Changes to a nanobody against a FeoA-like domain

The target is a ferrous iron transporter FeoA-like domain-containing protein from Bacillota: MVQPWNLAALGEGESGYVISVSTHPALKHRLEDLGLIPGTRVTCMARSPAGDPCAYLIRGALIALRQADAREIALRPAQEWRG

The starting nanobody is: QVQLVESGGALVQPGGSLRLSCAASGFTFSNYLMRWYRQAPGKEREWVAAILSGGRGITYEDSVKGRFTISRDDARNTVYLQMNSLKPEDTAVYYCAATNLEELFKGFGEEPRAHWGQGTQVTVSS

Computed backbone of the complex, before any changes:
């Protein structure tokens, strides 16, 4: 029920599917070039020791994003069988 | 001095199996995210699978899901790719790549230079 609905809310090892990317234009273009577009699965691979930034895997490409930017990337949850 | 050496590539028939290895040296393996890529003749290099230390963060490119399994042995500094149900379209040079997570975090959005092996040839043909 209480699932994060943006990229910043993913825990390490968790995945979601992109709904939209509403970051500032330069970052948006960079992310789209990596394949971060609606429907793409993205995984949080690791959090830095300070908790910000975090490393994300997008179709095999790695990018570190600040949480302020990651909050601007809306996700839907992965398909689930959990209660 | 970071070094990655892939091995295990061979000629196999469709439907066959093959296990690739990537031996790493010159760094603390557990601080690195490991990935497999492949490059078929005339195509761009494409990602196949990724794995984080401790066997976490395992993920695959859609066309290999269910057929390929990535694993790692951090004590031996080795990552593996078990390939089953091989198809002609899996023909490629397979490369492993290592990315230092500490460097990635310092880059603030910039993907750091990954370390690459020289590759191992996998050919799937009758």
């Amino acid at each position: 029920m209480v699932q994060p609905w943006n990229l910043a809310a993913l825990g390490e090892g968790e995945s979601g599917y992109v709904i939209s990317v509403s970051t500032h234009p330069a970052l948006k273009h960079r992310l789209e070039d990596l394949g971060l577009i609606p429907g793409t699965r993205v995984t949080c691979m690791a959090r830095s020791p300070a908790g910000d930034p975090c490393a994300y895997l997008i179709r095999g490409a790695l990018i570190a994003l600040r949480q302020a930017d990651a909050r601007e990337i809306a996700l839907r949850p992965a398909q689930e069988w959990r209660g | 001095q970071v070094q990655l050496v892939e091995s295990g590539g061979a000629l196999v028939q469709p439907g066959g199996s093959l296990r690739l290895s990537c031996a790493a040296s010159g760094f603390t393996f557990s601080n690195y995210l490991m990935r497999w890529y492949r490059q078929a003749p005339g195509k761009e290099r494409e990602w196949v699978a990724a794995i984080l230390s401790g066997g976490r963060g395992i993920t695959y490119e859609d066309s290999v899901k269910g057929r390929f399994t990535i694993s790692r042995d951090d004590a031996r500094n080795t990552v593996y790719l078990q390939m089953n149900s091989l198809k002609p379209e899996d023909t490629a040079v397979y490369y492993c790549a290592a990315t230092n997570l500490e460097e990635l975090f310092k880059g603030f959005g910039e993907e750091p230079r990954a370390h690459w092996g020289q590759g191992t040839q996998v050919t799937v043909s009758s």

The site is a largely hydrophobic patch of target strands around M45, A55, L57, L62 and A64, with E12, R30 and R41 at its rim. The binder covers it with CDR3 and with L33 and R35 of CDR1, while framework residues Y37 and W47 meet the turn at target G60. Numbering runs sequentially along each chain and follows no antibody scheme.

All structures and binding changes here are computational predictions, with nothing observed experimentally. Each variant is made from, and compared with, the best design so far, called the template.

1. The first variant combines F29->I, L101->R and F108->G. In the template, F29 has no steady contact, L101 grazes target A46, and F108 rests on target P53 and R66. The changes are predicted to leave binding about unchanged, and the template stays. R101 forms a salt bridge with target E12 and I29 remains out of contact, but G108 only brushes target R30 and binder L104 loses some packing. Gains and losses may cancel.

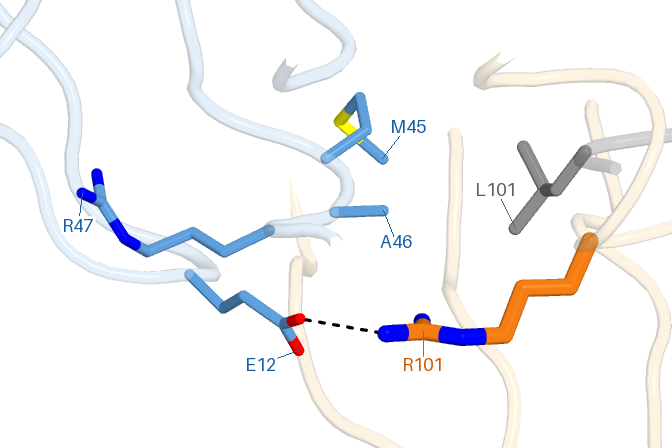
L101->R beside target E12, M45, A46 and R47, with the old side chain gray, the new one orange and the target's residues blue. These views use one predicted model apiece and draw its polar contacts as dashes; the description keeps to bonds found in a majority of the models.

2. E111->S shortens a CDR3 side chain that lies against target L62. It makes computed binding essentially no different and is not kept. The serine hydrogen-bonds to the backbone of L62, apparently a fair exchange for the packing, which suggests that the negative charge is dispensable.

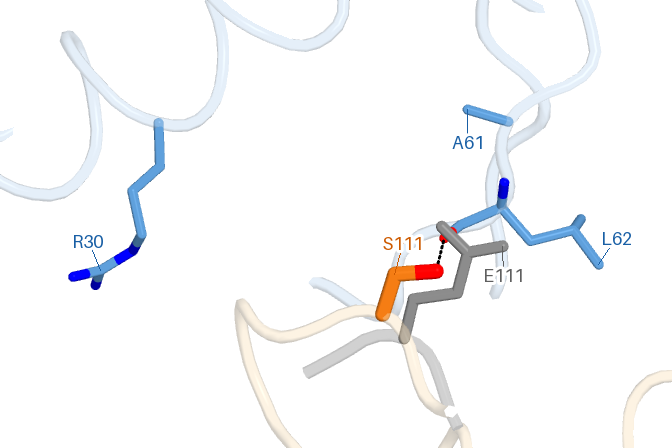
E111->S with target R30, A61 and L62.

3. F108->L replaces the ring lying on target P53 and R66, and E110->R reverses the charge of a residue with no steady contact. This sequence is predicted to bind more tightly and becomes the template. L108 keeps both partners and adds target A64 and L65, while binder E111 moves from target L62 to A61. R110 lies against target R30 despite their like charges. The branched leucine may fit this strand better than a flat ring, but the two changes cannot be credited separately.

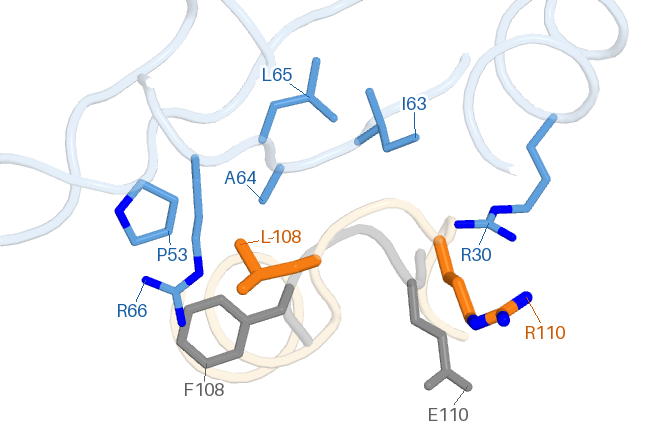
F108->L and E110->R among target R30, P53, A64, L65 and R66.

4. E111->I puts a hydrophobic side chain where glutamate touches target A61. The variant's predicted affinity probably stays level with that of the template, which is retained. I111 reaches target L34, binder P112 settles on target L62, and the charge of R110 is no longer close to target R30. These look like useful adjustments, and the contacts do not explain why they bring no clear gain.

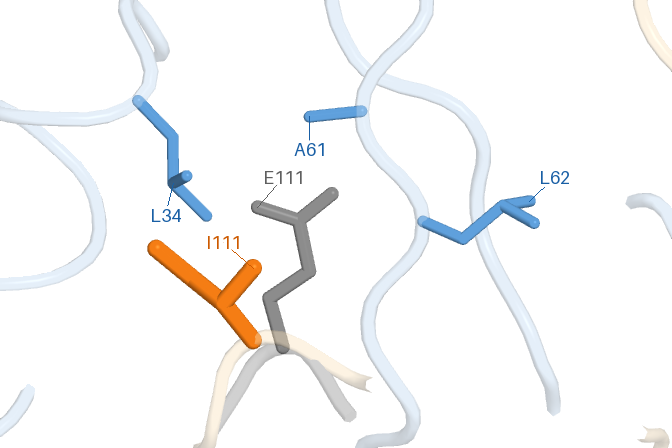
E111->I near target L34, A61 and L62.

5. G57->A adds a methyl group where CDR2 grazes target M45. With it, L108->G removes the side chain on target P53, A64, L65 and R66, and E111->G removes the one on target A61. Together they leave modelled binding about unchanged, so the template stands. A57 now rests on target M45 and binder T59 on target T43, but the new glycines touch almost nothing, and binder G109 loses its backbone hydrogen bond to target A64. Better CDR2 packing may offset a looser CDR3.

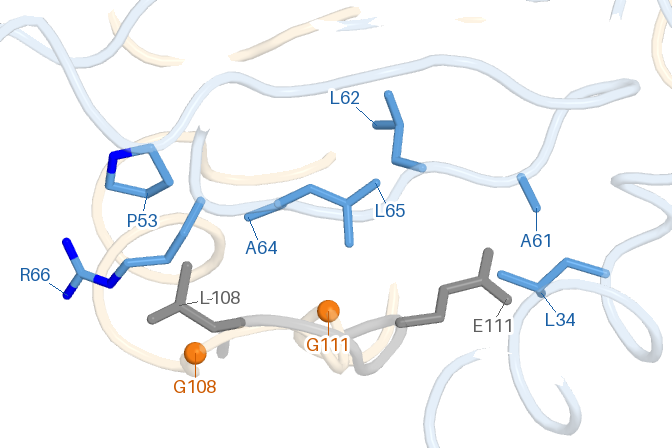
L108->G and E111->G facing target P53, A61, L62, A64, L65 and R66.

6. L33->K replaces the leucine on target M45 and L62, T59->G removes a side chain on target L57, and P112->E replaces a proline that skims target L62. The combination makes predicted binding far weaker and is dropped. The binder finds no reliable placement, so there are no new contacts to read. Bringing two charges up to a hydrophobic patch is a plausible cause, though any of the changes could contribute.

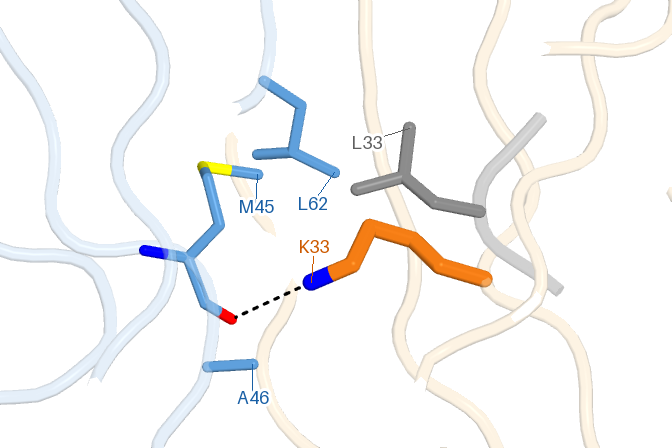
L33->K with target M45, A46 and L62.

7. R110->W and E111->Y put aromatic rings in place of the residues touching target R30 and A61, respectively. The sequence containing them is expected to bind more loosely and is set aside. W110 still lies against target R30 and Y111 reaches target L34, while binder P112 gains target L62 and binder L108 loses target L65. Two bulky neighbours may disturb the seating of the loop, although the contacts give little sign of it.

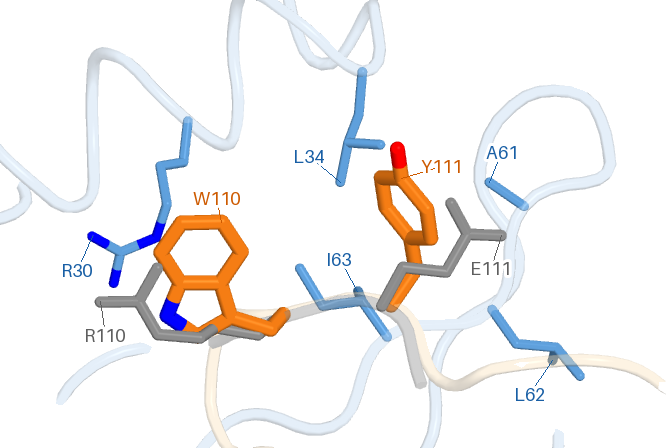
R110->W and E111->Y beside target R30, L34, A61, L62 and I63.

8. E111->G, this time alone, removes the side chain that touches target A61. Predicted affinity probably sinks below the template's, so glutamate stays. The glycine makes only a glancing contact with target L62. Since serine and isoleucine are both tolerated, the position seems to benefit from having a side chain, perhaps because glycine makes the loop too flexible. In variant 5, the accompanying changes may mask this cost.

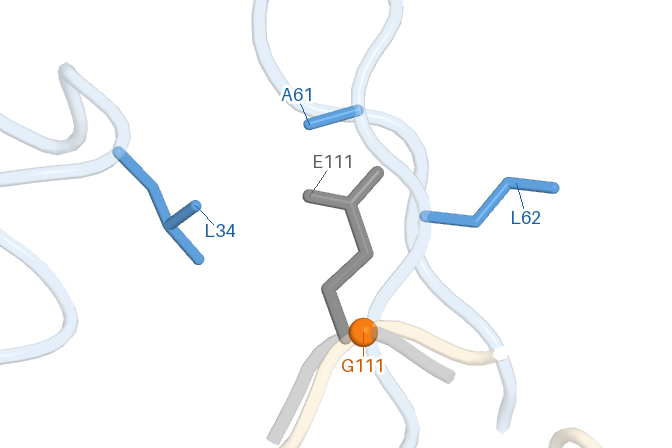
E111->G near target L34, A61 and L62.

9. L33->D puts an acid in place of the leucine on target M45 and L62. Alongside it, L108->F restores the ring where leucine spans target P53 and A64 to R66, and R110->A trims the side chain on target R30. These changes greatly weaken computed binding and are discarded. D33 hardly reaches target L62, F108 misses target L65, A110 has no steady partner, and binder L104 comes off target A55. A carboxylate is costly to strip of water beside a nonpolar surface, which makes D33 a suspect, though the CDR3 losses may add to the damage.

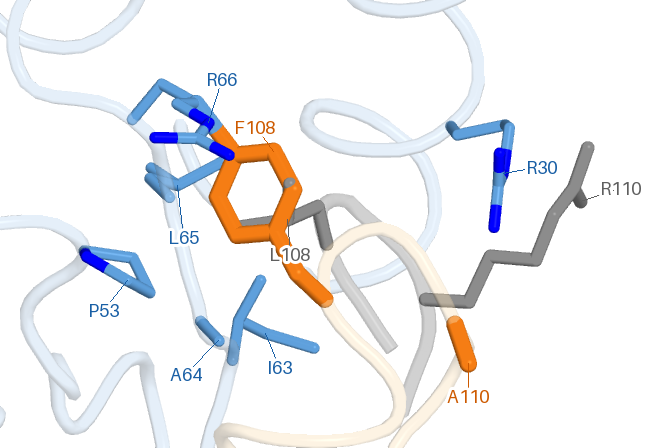
L108->F and R110->A among target R30, P53, A64, L65 and R66.

10. L33->D, at the contact with target M45 and L62, now comes with R56->E and T59->V. In the template, R56 forms a salt bridge with target E12 and T59 touches target L57. The set makes modelled binding far weaker, and the template holds. Neither D33 nor E56 has a steady contact, and V59 lies on target M45. New salt bridges from binder E44 and E61 to target R59 and R41, respectively, do not compensate. The likely costs are the charge at position 33 and an acid at 56 that can no longer pair with target E12.

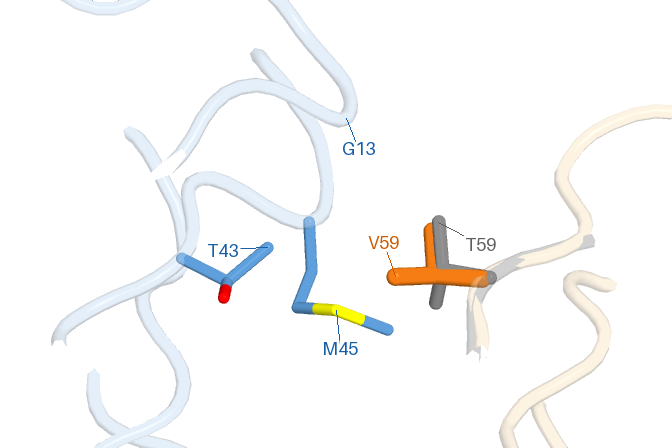
T59->V with target G13, T43 and M45, the old binder laid onto the new pose.

11. L52->Y enlarges a CDR2 residue that only brushes target M45 and A46. This sequence is predicted to bind about as tightly as the template and is not carried forward. Y52 rests on target A46, and hydrogen bonds appear from binder T59 to target R41 and from binder E111 to the backbone of target L62. However, binder L108 leaves target P53, A64 and L65, so a closer fit on one side seems to be paid for on the other.

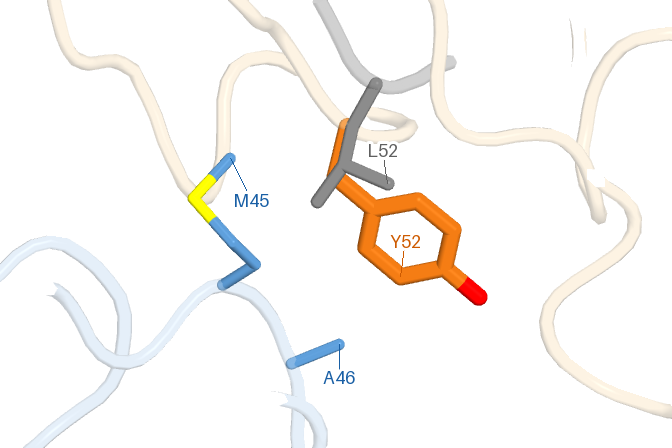
L52->Y beside target M45 and A46.

12. L33->G removes the side chain on target M45 and L62, and L108->W enlarges the one on target P53 and A64 to R66. The variant's computed affinity probably stays level, and the template is unchanged. G33 has no steady contact, W108 trades the leucine's packing for a backbone hydrogen bond to target R30, and binder L104 loses target A55. The contacts do not explain why so much lost packing costs so little. The result does suggest that a gap at position 33 is easier to bear than a charge.

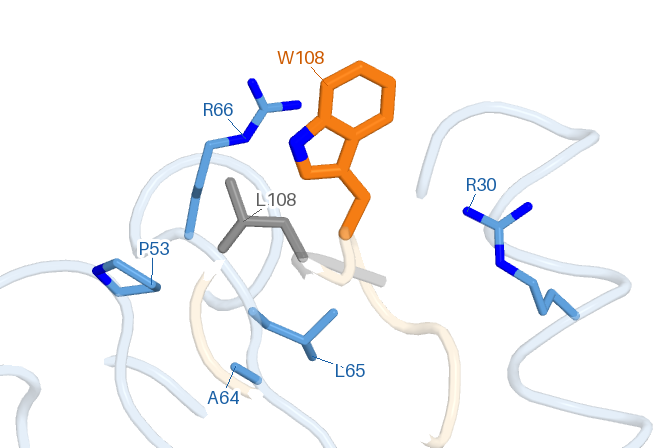
L108->W with target R30, P53, A64, L65 and R66.

13. L33->K is now the only change, again replacing the leucine on target M45 and L62. It is predicted to weaken binding greatly, so leucine stays. K33 still touches target L62 but loses M45, and binder R35 and T99 both come off L62. This change alone could account for variant 6. Given the aspartate and glycine variants, the likeliest problem is a buried charge of either sign, perhaps aggravated for lysine by binder R35 nearby.

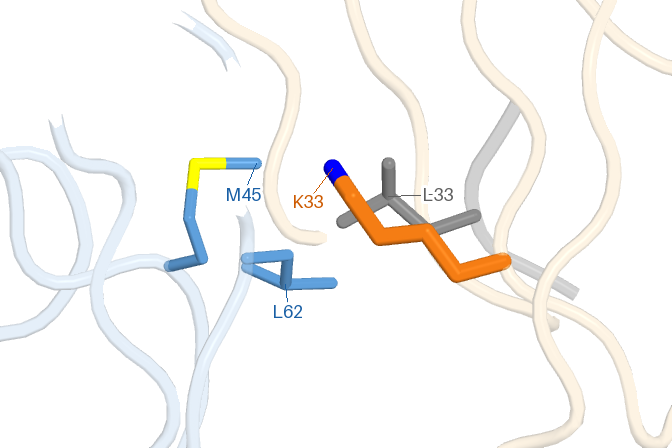
L33->K against target M45 and L62.

14. R35->T replaces an arginine that hydrogen-bonds to the backbone of target G60 and leans on target L62. It comes with T59->E, at the contact with target L57, and L104->Y, where leucine covers target A55, L62, I63 and A64. Together they make predicted binding far weaker, and none is kept. The new contacts look attractive: E59 forms a salt bridge with target R41 and hydrogen bonds to target S15 and T43, while Y104 keeps the leucine's partners and adds hydrogen bonds to the target backbone. But T35 has no steady contact, the binder shifts, and its L33 and T99 lose target M45 and L62, respectively. Losing the arginine anchor, or accommodating the larger ring, may outweigh the new bonds.

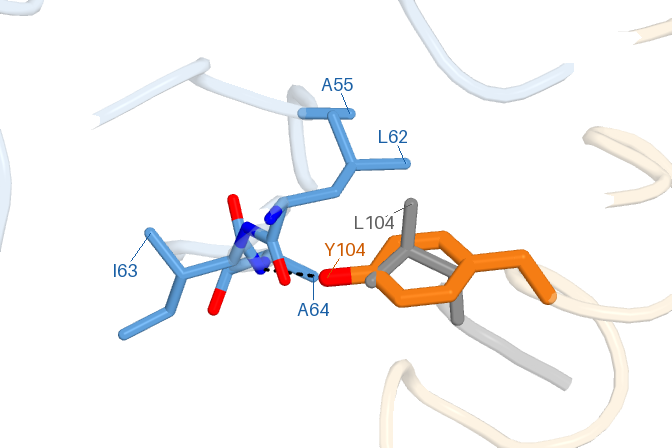
L104->Y over target A55, L62, I63 and A64.

15. G57->A, on its own, replaces the glycine that grazes target M45. The sequence containing it is predicted to bind more tightly and becomes the template. The alanine sits against M45, and binder T59 now packs against target T43 and hydrogen-bonds to both T43 and R41. The methyl group probably fills a small gap and steadies this stretch of CDR2, which supports the idea that it offsets the CDR3 losses in variant 5.

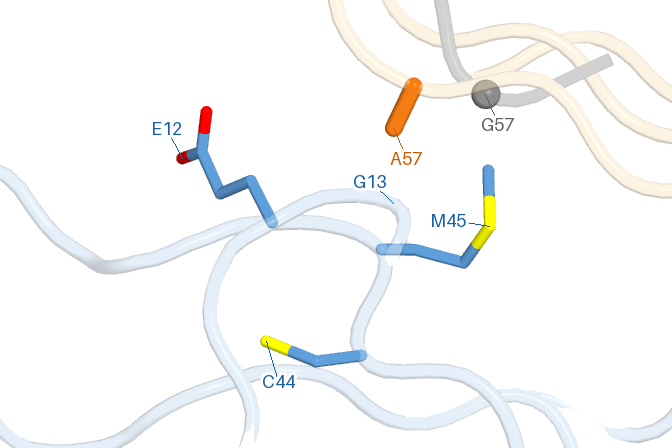
G57->A beside target E12, G13, C44 and M45.

16. F105->V shrinks a side chain nestled among target A46, R47, S48, P53, C54 and A55, and R110->W replaces the arginine near target R30. Modelled affinity probably falls below the template's, and the pair is dropped. V105 keeps only target P53. W110 finds target L34 and I63, but binder E111 loses its hold on target A61 and L62. Vacating the phenylalanine's niche is the natural explanation, although tryptophan at 110 also appears in variant 7 and may share the blame.

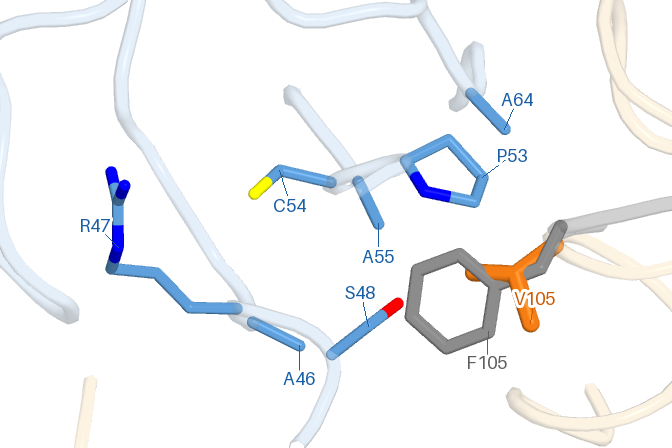
F105->V among target A46, R47, S48, P53, C54 and A55.

17. N31->D and R113->Y alter residues with no steady target contact, while L52->N replaces a leucine that now rests on target A46. The changes strengthen predicted binding, and all are kept. N52 lies against target M45 and hydrogen-bonds to its backbone. Binder P112 settles on target L62 as binder E111 loses its hydrogen bond there. The asparagine is the most visible explanation, since it satisfies a polar backbone group that leucine cannot, but D31 and Y113, though still out of contact, could act through loop shape or overall charge.

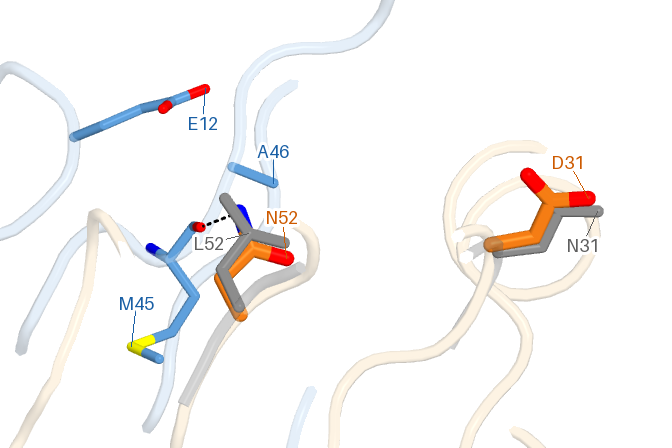
L52->N and N31->D with target E12, M45 and A46.

Variant 17 is the best design overall and is predicted to bind far better than the start, with a confidently modelled interface. It carries N31->D, L52->N, G57->A, F108->L, E110->R and R113->Y.

Its sequence is: QVQLVESGGALVQPGGSLRLSCAASGFTFSDYLMRWYRQAPGKEREWVAAINSGGRAITYEDSVKGRFTISRDDARNTVYLQMNSLKPEDTAVYYCAATNLEELFKGLGREPYAHWGQGTQVTVSS

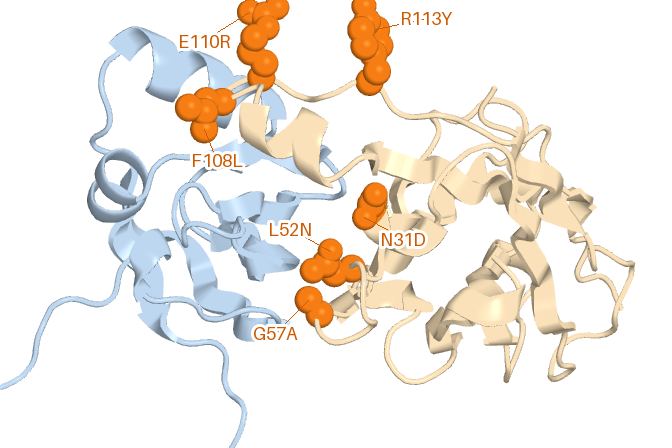
The whole final complex, with the target pale blue, the binder pale orange and the side chains that differ from the start as orange spheres.

The predictions favor a binder that covers target M45, A55, L62 and A64 with nonpolar side chains and hydrogen-bonds to the backbone around them. Binder L33 and L104 cover the centre, and F105 fills the niche between target A46 and A55. Leucine at 108 extends the packing toward target R66, although other residues are tolerated there in combination. Binder R35 and Y37 hold the backbone of target G60, W47 lies against the same turn, and G109 pairs with the backbone of target A64.

In CDR2, the predictions favor compact side chains: alanine at 57 against target M45, the one gain traced to a single change, with asparagine at 52 and threonine at 59 supplying hydrogen bonds. Complementary charges suit the rim, where binder R56 meets target E12 and binder D62 meets target R41. Binder position 111 accepts glutamate, serine or isoleucine, but fares worse with glycine alone.

The clearest thing to avoid is a charge at binder position 33. The predictions also disfavor combinations that remove R35, reverse the charge of R56, shrink F105 or put tryptophan at 110, though none of these is tested alone. Extra salt bridges and hydrogen bonds at the rim do not appear to make up for disturbed packing on target M45 and L62.